Side-chain swaps in a nanobody against a Lacal_2735 family protein

The surface covered by this nanobody was helical, with exposed hydrophobic side chains bordered by acidic, basic and amide groups. It belonged to a Lacal_2735 family protein from Flavobacteriaceae.

Target sequence: MSRLNQLKRYRKHLEERYNKLVERANDYKYVDEGKSDRSAFKAMKVLEKLNRIKYLDQEISNAIS

Starting nanobody: DVQLVESGGGLVQAGGSLRLSCAASGFAASAPIMYWGRQAPGKGREWVSGITRRGGRTAYASSVKGRFTISRDNAKNTLYLQMNNLKPEDTALYYCARSVYRGGRVIDYWGQGTQVTVSS

Predicted complex (target, then binder):
Amino acid sequence: MSRLNQLKRYRKHLEERYNKLVERANDYKYVDEGKSDRSAFKAMKVLEKLNRIKYLDQEISNAIS
Amino acid sequence: DVQLVESGGGLVQAGGSLRLSCAASGFAASAPIMYWGRQAPGKGREWVSGITRRGGRTAYASSVKGRFTISRDNAKNTLYLQMNNLKPEDTALYYCARSVYRGGRVIDYWGQGTQVTVSS
């Protein structure tokens, strides 16, 4: 598997994790603010990782999915 | 959505400082995550810094860590970005954003942006 394909799979994994964490943060924002806040923080850490592979976004965006 | 309004951009010399503001209203103020992003000419959007709804947790892109500080004033529904030790590579349109989960996916809403230009 090429390095670009490995990065595409990793990016997709991170995007899915980000979606799940934001969903959790939203679901708990009025029920359990502590849990919401922890989930939001984890989502931001995923965003940091996604930002680190940003140079690949130009190449990957042409081959989405 | 036009409920996010950025301000505070301008022209500044390298090494200088600027403080950006983002006025958030209504629906935007309740978002679990708010963040700053930027887009340099001819580049894709880059995530810069984020903060949780209660403001107790922050995160930064490695390129700005130690130089930029995100904060929010929930009483004023305002998000801030203090930018110190600015470099020419920080030149970009800076926008604030919120992430909401809707319809089974995350949807990001952005403001119009405020231009920051750092001269060498």

Every structure and every effect on binding described here came from computation, without experimental measurement. Each mutant was built on the working design, the best so far, and compared with it. Numbering ran sequentially along each chain, without an antibody scheme. Swapped positions always belonged to the binder, and the residues they touched to the target.

(1) T58W replaced a CDR2 threonine that only grazed target Phe41 and Met44. The swap was predicted to be neutral and was not kept. Tryptophan made no better contact despite its size. Elsewhere, binder Arg57 met Arg38, and binder Thr52 lost its hydrogen bond to Asp37.

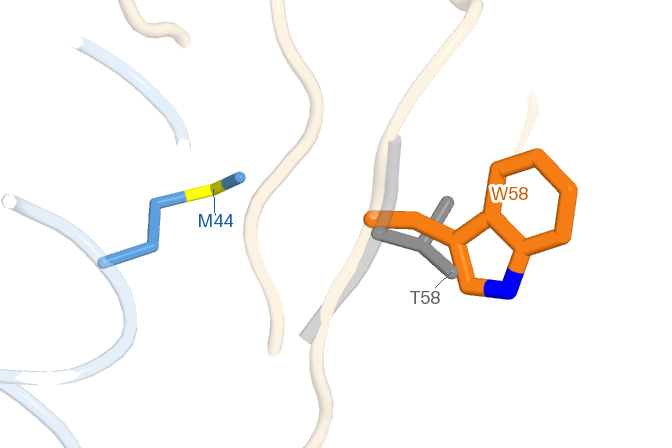
T58W beside target Met44, with the old side chain gray, the new one orange and the target blue. Only one of the repeated predictions is pictured each time, with dashes for its possible hydrogen bonds; a bond that most other predictions lack is treated as absent in the text.

(2) In CDR3, S99V removed a serine that hydrogen-bonded to target Tyr18. The result was a predicted gain, and this mutant became the working design. Valine rested against Val22, suggesting that a compact hydrophobic contact was worth more here than the hydroxyl's bond.

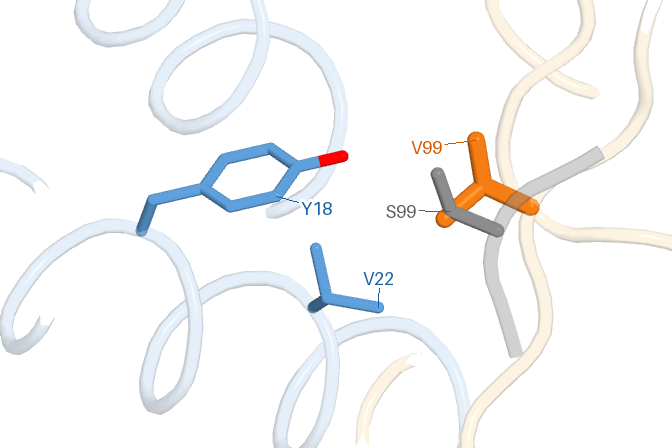
S99V with target Tyr18 and Val22.

(3) V106T put a hydroxyl where a CDR3 valine lay against target Tyr18, Asn19 and Val22. The prediction hardly moved, so valine stayed. Threonine, nearly the same shape, still touched Tyr18 and Val22 and hydrogen-bonded to Asn19, perhaps just repaying the cost of shedding water.

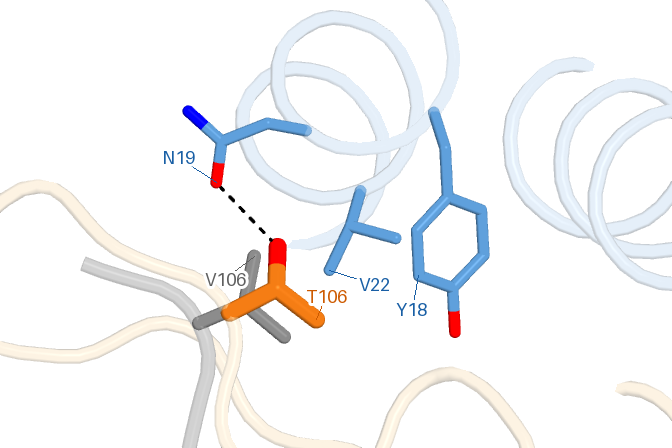
V106T among target Tyr18, Asn19 and Val22.

(4) R54H+V99F+Y101K spanned CDR2 and CDR3. Arg54 had formed a salt bridge with target Glu33 and a backbone hydrogen bond to Asp37, Val99 had touched Val22, and Tyr101 had covered Glu23 and Asn26. The mutant came out behind in the prediction. His54 hydrogen-bonded to the Lys29 backbone, Phe99 reached Tyr18 and Leu47, and Lys101 paired with Glu23. Target Glu33 lost its salt bridges to binder positions 53 and 54, a possible cost, though no single swap could be blamed.

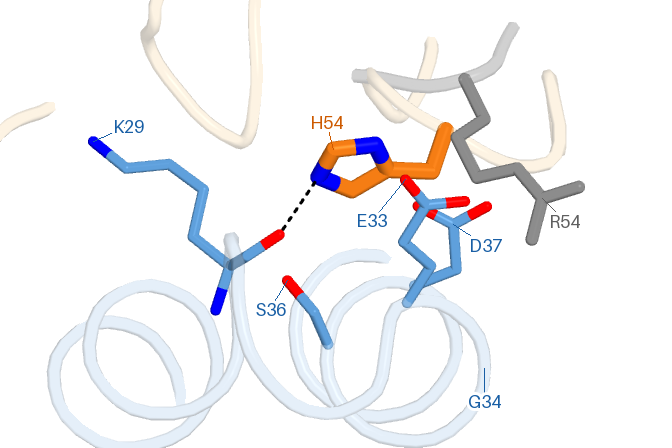
R54H with target Lys29, Glu33 and Asp37.

(5) R54K changed only the arginine that engaged target Glu33 and Asp37. It was predicted to be harmless but offered no advantage. Lysine preserved both the salt bridge and the backbone hydrogen bond, which probably explained the tie.

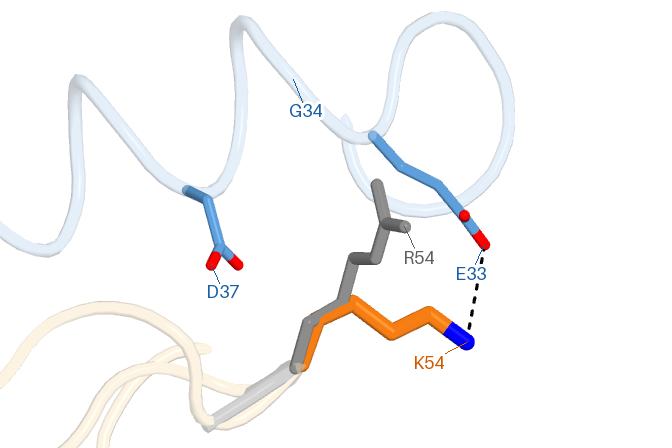
R54K near target Glu33, Gly34 and Asp37.

(6) Y101W enlarged the CDR3 ring lying over target Glu23 and Asn26. Neither a gain nor a loss was predicted. Tryptophan held both contacts and extended to Asn19, but covering more of this polar surface apparently added little.

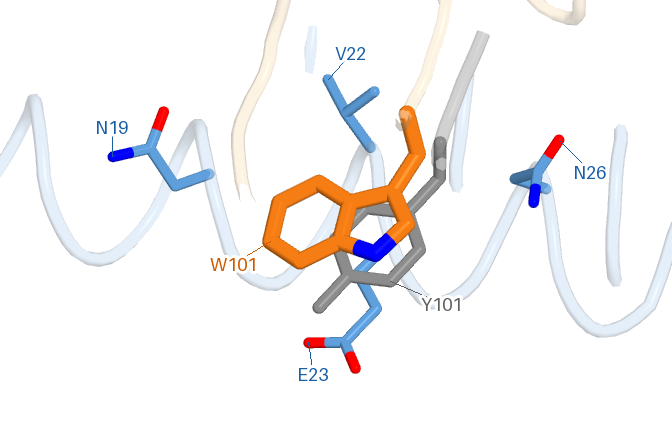
Y101W over target Asn19, Glu23 and Asn26.

(7) I51L reshaped a CDR2 side chain at a position that scarcely reached target Met44. The predicted effect was negligible. Leucine remained just as peripheral, so the interface presumably had little way to tell the two apart.

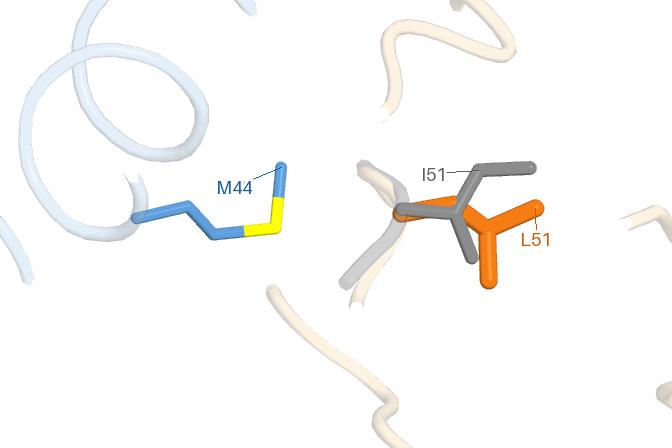
I51L and target Met44.

(8) Y101F took the hydroxyl off the tyrosine covering target Glu23 and Asn26. This mutant finished level in the prediction, and tyrosine remained. Phenylalanine touched the same pair, suggesting that the hydroxyl was dispensable.

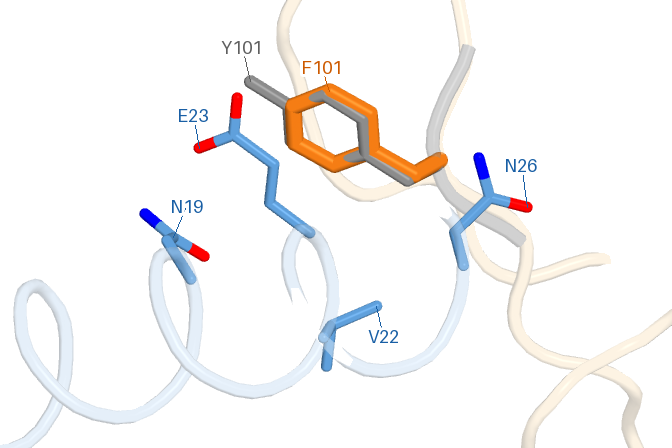
Y101F alongside target Val22, Glu23 and Asn26.

(9) G55Y placed an aromatic ring at a CDR2 glycine that just brushed target Asp37. It was predicted to be beneficial and joined S99V in the working design. The binder's new Tyr55 lay against Asp37 and made a backbone hydrogen bond to it. The advantage probably came from engaging that aspartate in both ways.

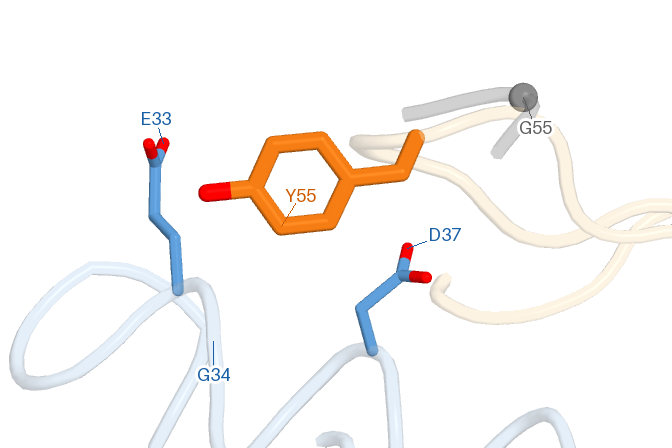
G55Y beside target Glu33, Gly34 and Asp37.

(10) G50V added a branched side chain at another CDR2 glycine, this one at the edge of target Met44. A large predicted loss followed. Val50 and binder Thr52 both contacted Met44, but binder Ile33 lost it, and binder Ser30 and Arg53 gave up contacts with Lys29. The extra bulk may have crowded the neighboring loops out of position.

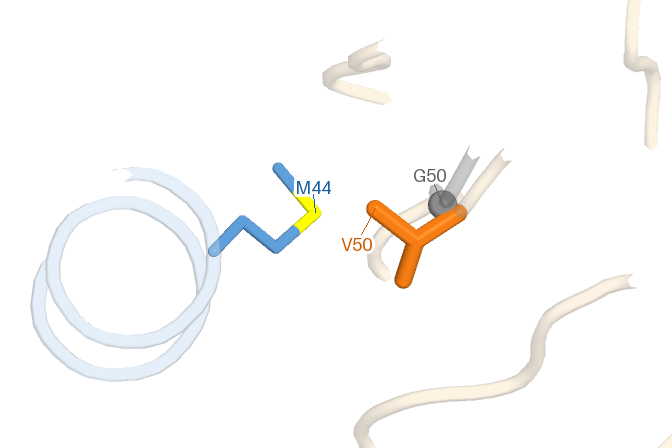
G50V next to target Met44.

(11) I33K introduced a charge where a CDR1 isoleucine sat on target Ala40 and Met44. The predicted effect was negative. Lysine left that patch and only skimmed Val22 and Asn26, while binder Arg53 lost its salt bridge to Glu33. A charged tip was probably a poor match for the nonpolar site.

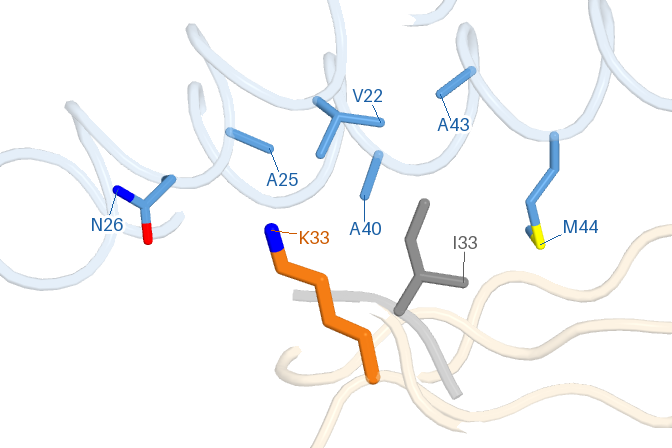
I33K with target Val22, Asn26, Ala40 and Met44.

(12) P32L exchanged the CDR1 proline resting on target Ala25. The swap was predicted to be neutral, leaving the working design unchanged. Leucine added Asn26 and Lys29 as neighbors, but binder Arg53 lost its Lys29 contact and Glu33 salt bridge, and binder Val99 left Val22. These changes may have canceled out.

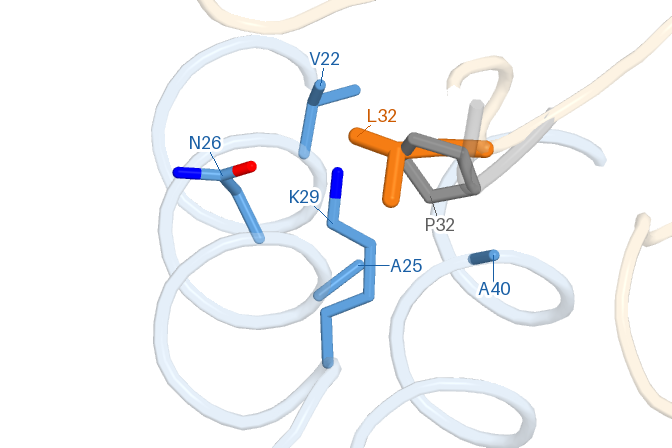
P32L near target Ala25, Asn26 and Lys29.

(13) P32Y+T52V+R54L altered that proline on target Ala25 and two CDR2 residues. Thr52 had hydrogen-bonded to Asp37 and touched Ala40 and Phe41, while Arg54 had engaged Glu33 and Asp37. The combination came out far behind in the prediction. Tyr32 hardly reached Lys29, Val52 lay on Ala40, Phe41 and Met44, and Leu54 touched only Glu33. Target Asp37 lost two hydrogen bonds and its salt bridge with binder Arg57, a plausible cause, although the swaps were not separated.

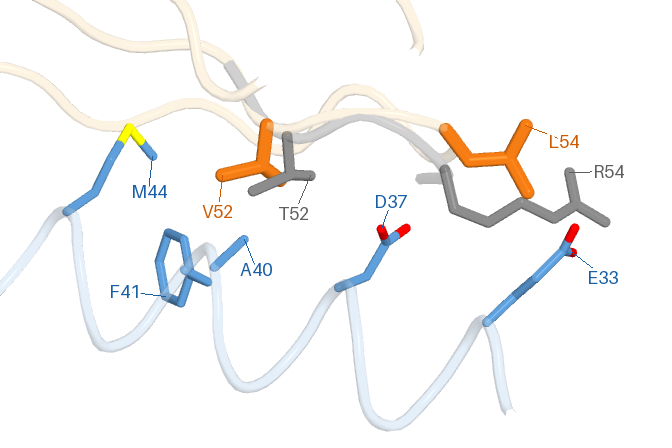
T52V+R54L with target Glu33, Asp37, Ala40, Phe41 and Met44.

(14) P32L+R54V+D108E involved all three loops. Pro32 had touched target Ala25, Arg54 had engaged Glu33 and Asp37, and Asp108 in CDR3 had lacked a consistent partner. The mutant came out ahead in the prediction, and all three swaps entered the working design. Leu32 contacted Ala25 and Lys29, and Val54 gave up the salt bridge but retained the packing and backbone hydrogen bond. Glu108 hydrogen-bonded to Tyr18, and binder Tyr35 settled on Leu47. Glutamate's longer reach may have helped, but the credit belonged to the set.

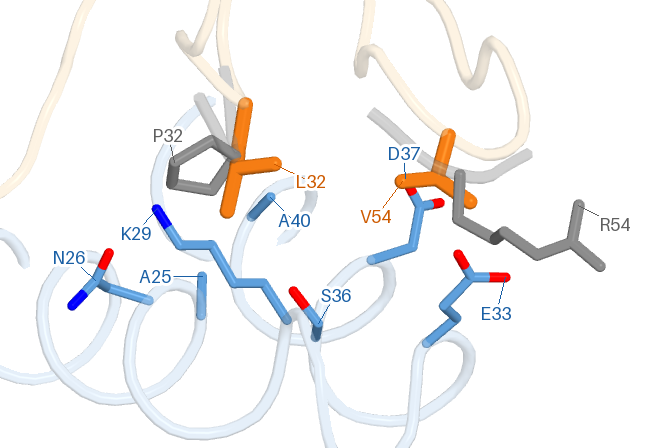
P32L+R54V with target Ala25, Lys29, Glu33 and Asp37.

(15) I33L+Y35F+Y101R replaced the isoleucine on target Ala40 and Met44, the CDR1 tyrosine on Leu47, and the CDR3 tyrosine on Val22, Glu23 and Asn26. Together they were predicted to be strongly deleterious. Leu33 touched Ala43 and Met44, Phe35 stayed on Leu47, and Arg101 formed a salt bridge with Glu23 but left Val22. These modest changes did not readily explain so large a loss.

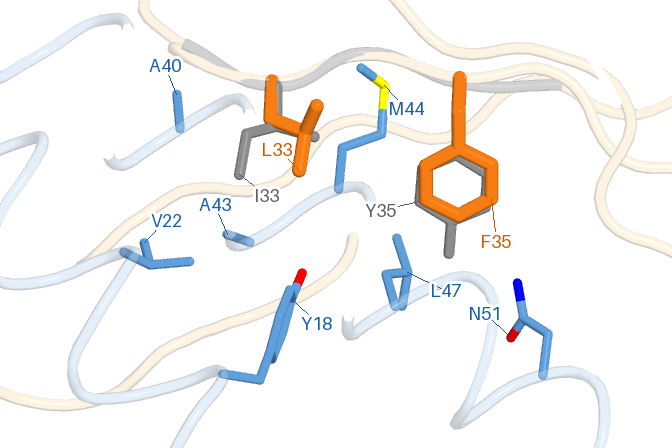
I33L+Y35F among target Ala40, Ala43, Met44 and Leu47.

(16) L32F put a ring in place of the leucine touching target Ala25 and Lys29. The prediction was essentially unchanged, and leucine stayed. The nanobody shifted, leaving Phe32 only glancing contact with Lys29. Binder Ile33 lost Met44, while binder Tyr35 reached it and hydrogen-bonded to Tyr18, possibly in compensation.

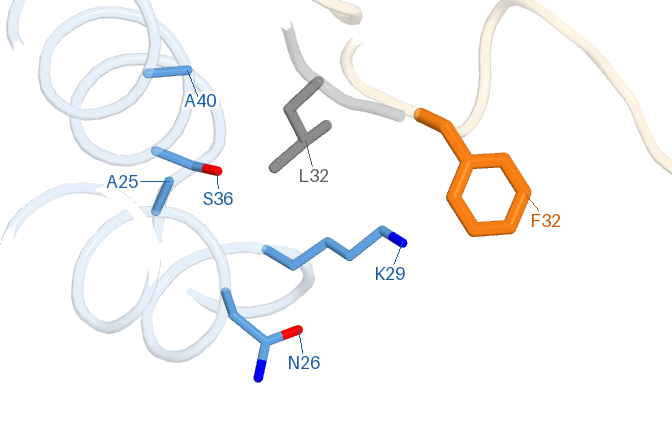
L32F beside target Ala25, Asn26 and Lys29.

(17) Y35V shortened the CDR1 side chain lying on target Leu47. It was predicted to be harmful. Valine found no lasting partner, binder Val99 left Val22, and binder Glu108 lost its bond to Tyr18. The ring may have both reached the target and supported CDR3.

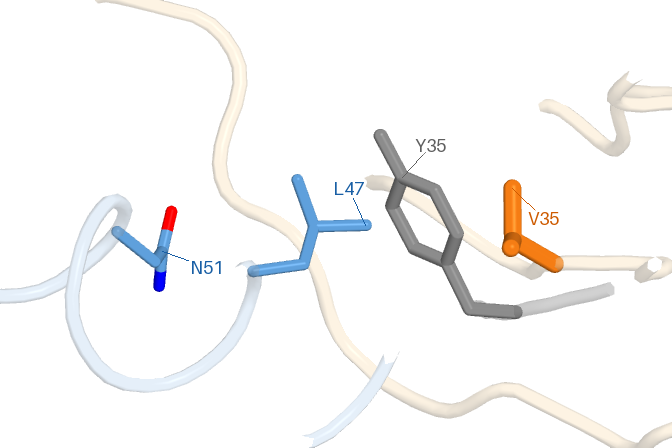
Y35V with target Leu47 and Asn51.

The best design overall was mutant 14, carrying P32L+R54V+G55Y+S99V+D108E. It came out far ahead of the start in the prediction, with a confidently modelled interface.

Final nanobody: DVQLVESGGGLVQAGGSLRLSCAASGFAASALIMYWGRQAPGKGREWVSGITRVYGRTAYASSVKGRFTISRDNAKNTLYLQMNNLKPEDTALYYCARVVYRGGRVIEYWGQGTQVTVSS

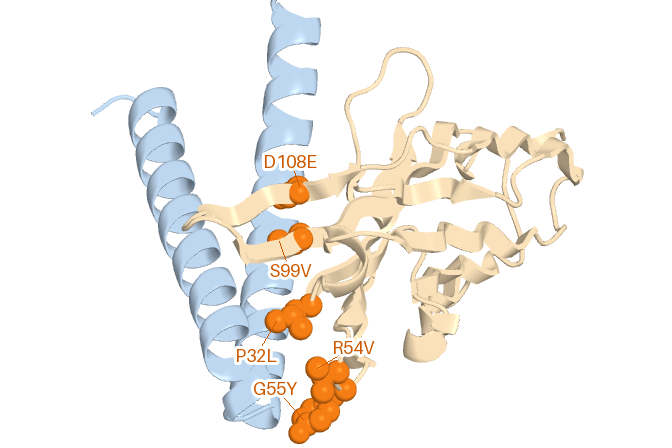
The final complex, with the target pale blue, the binder pale orange and side chains that differ from the start as orange spheres.

What did this target want from a binder? The predictions favored a closely fitted hydrophobic center: binder Ile33 on target Ala40 and Met44, a ring at binder position 35 on Leu47, and valine at 99 on Val22. In the binder's framework, Trp47 extended the interface to Glu48 and Asn51.

They also favored surrounding target Asp37 with partners from CDR2: a hydrogen bond from Thr52, backbone bonds from position 54 and Tyr55, and a salt bridge from Arg57. Binder position 54 did not need a charge when valine came together with Leu32 and Glu108. Along the target helix bearing Val22, binder position 101 accepted tyrosine, phenylalanine or tryptophan, and 106 accepted valine or threonine.

The predictions argued against valine's bulk at binder Gly50, lysine at 33, a short side chain at 35, and combinations that stripped target Asp37 of its polar partners. A new contact was best judged alongside those it displaced.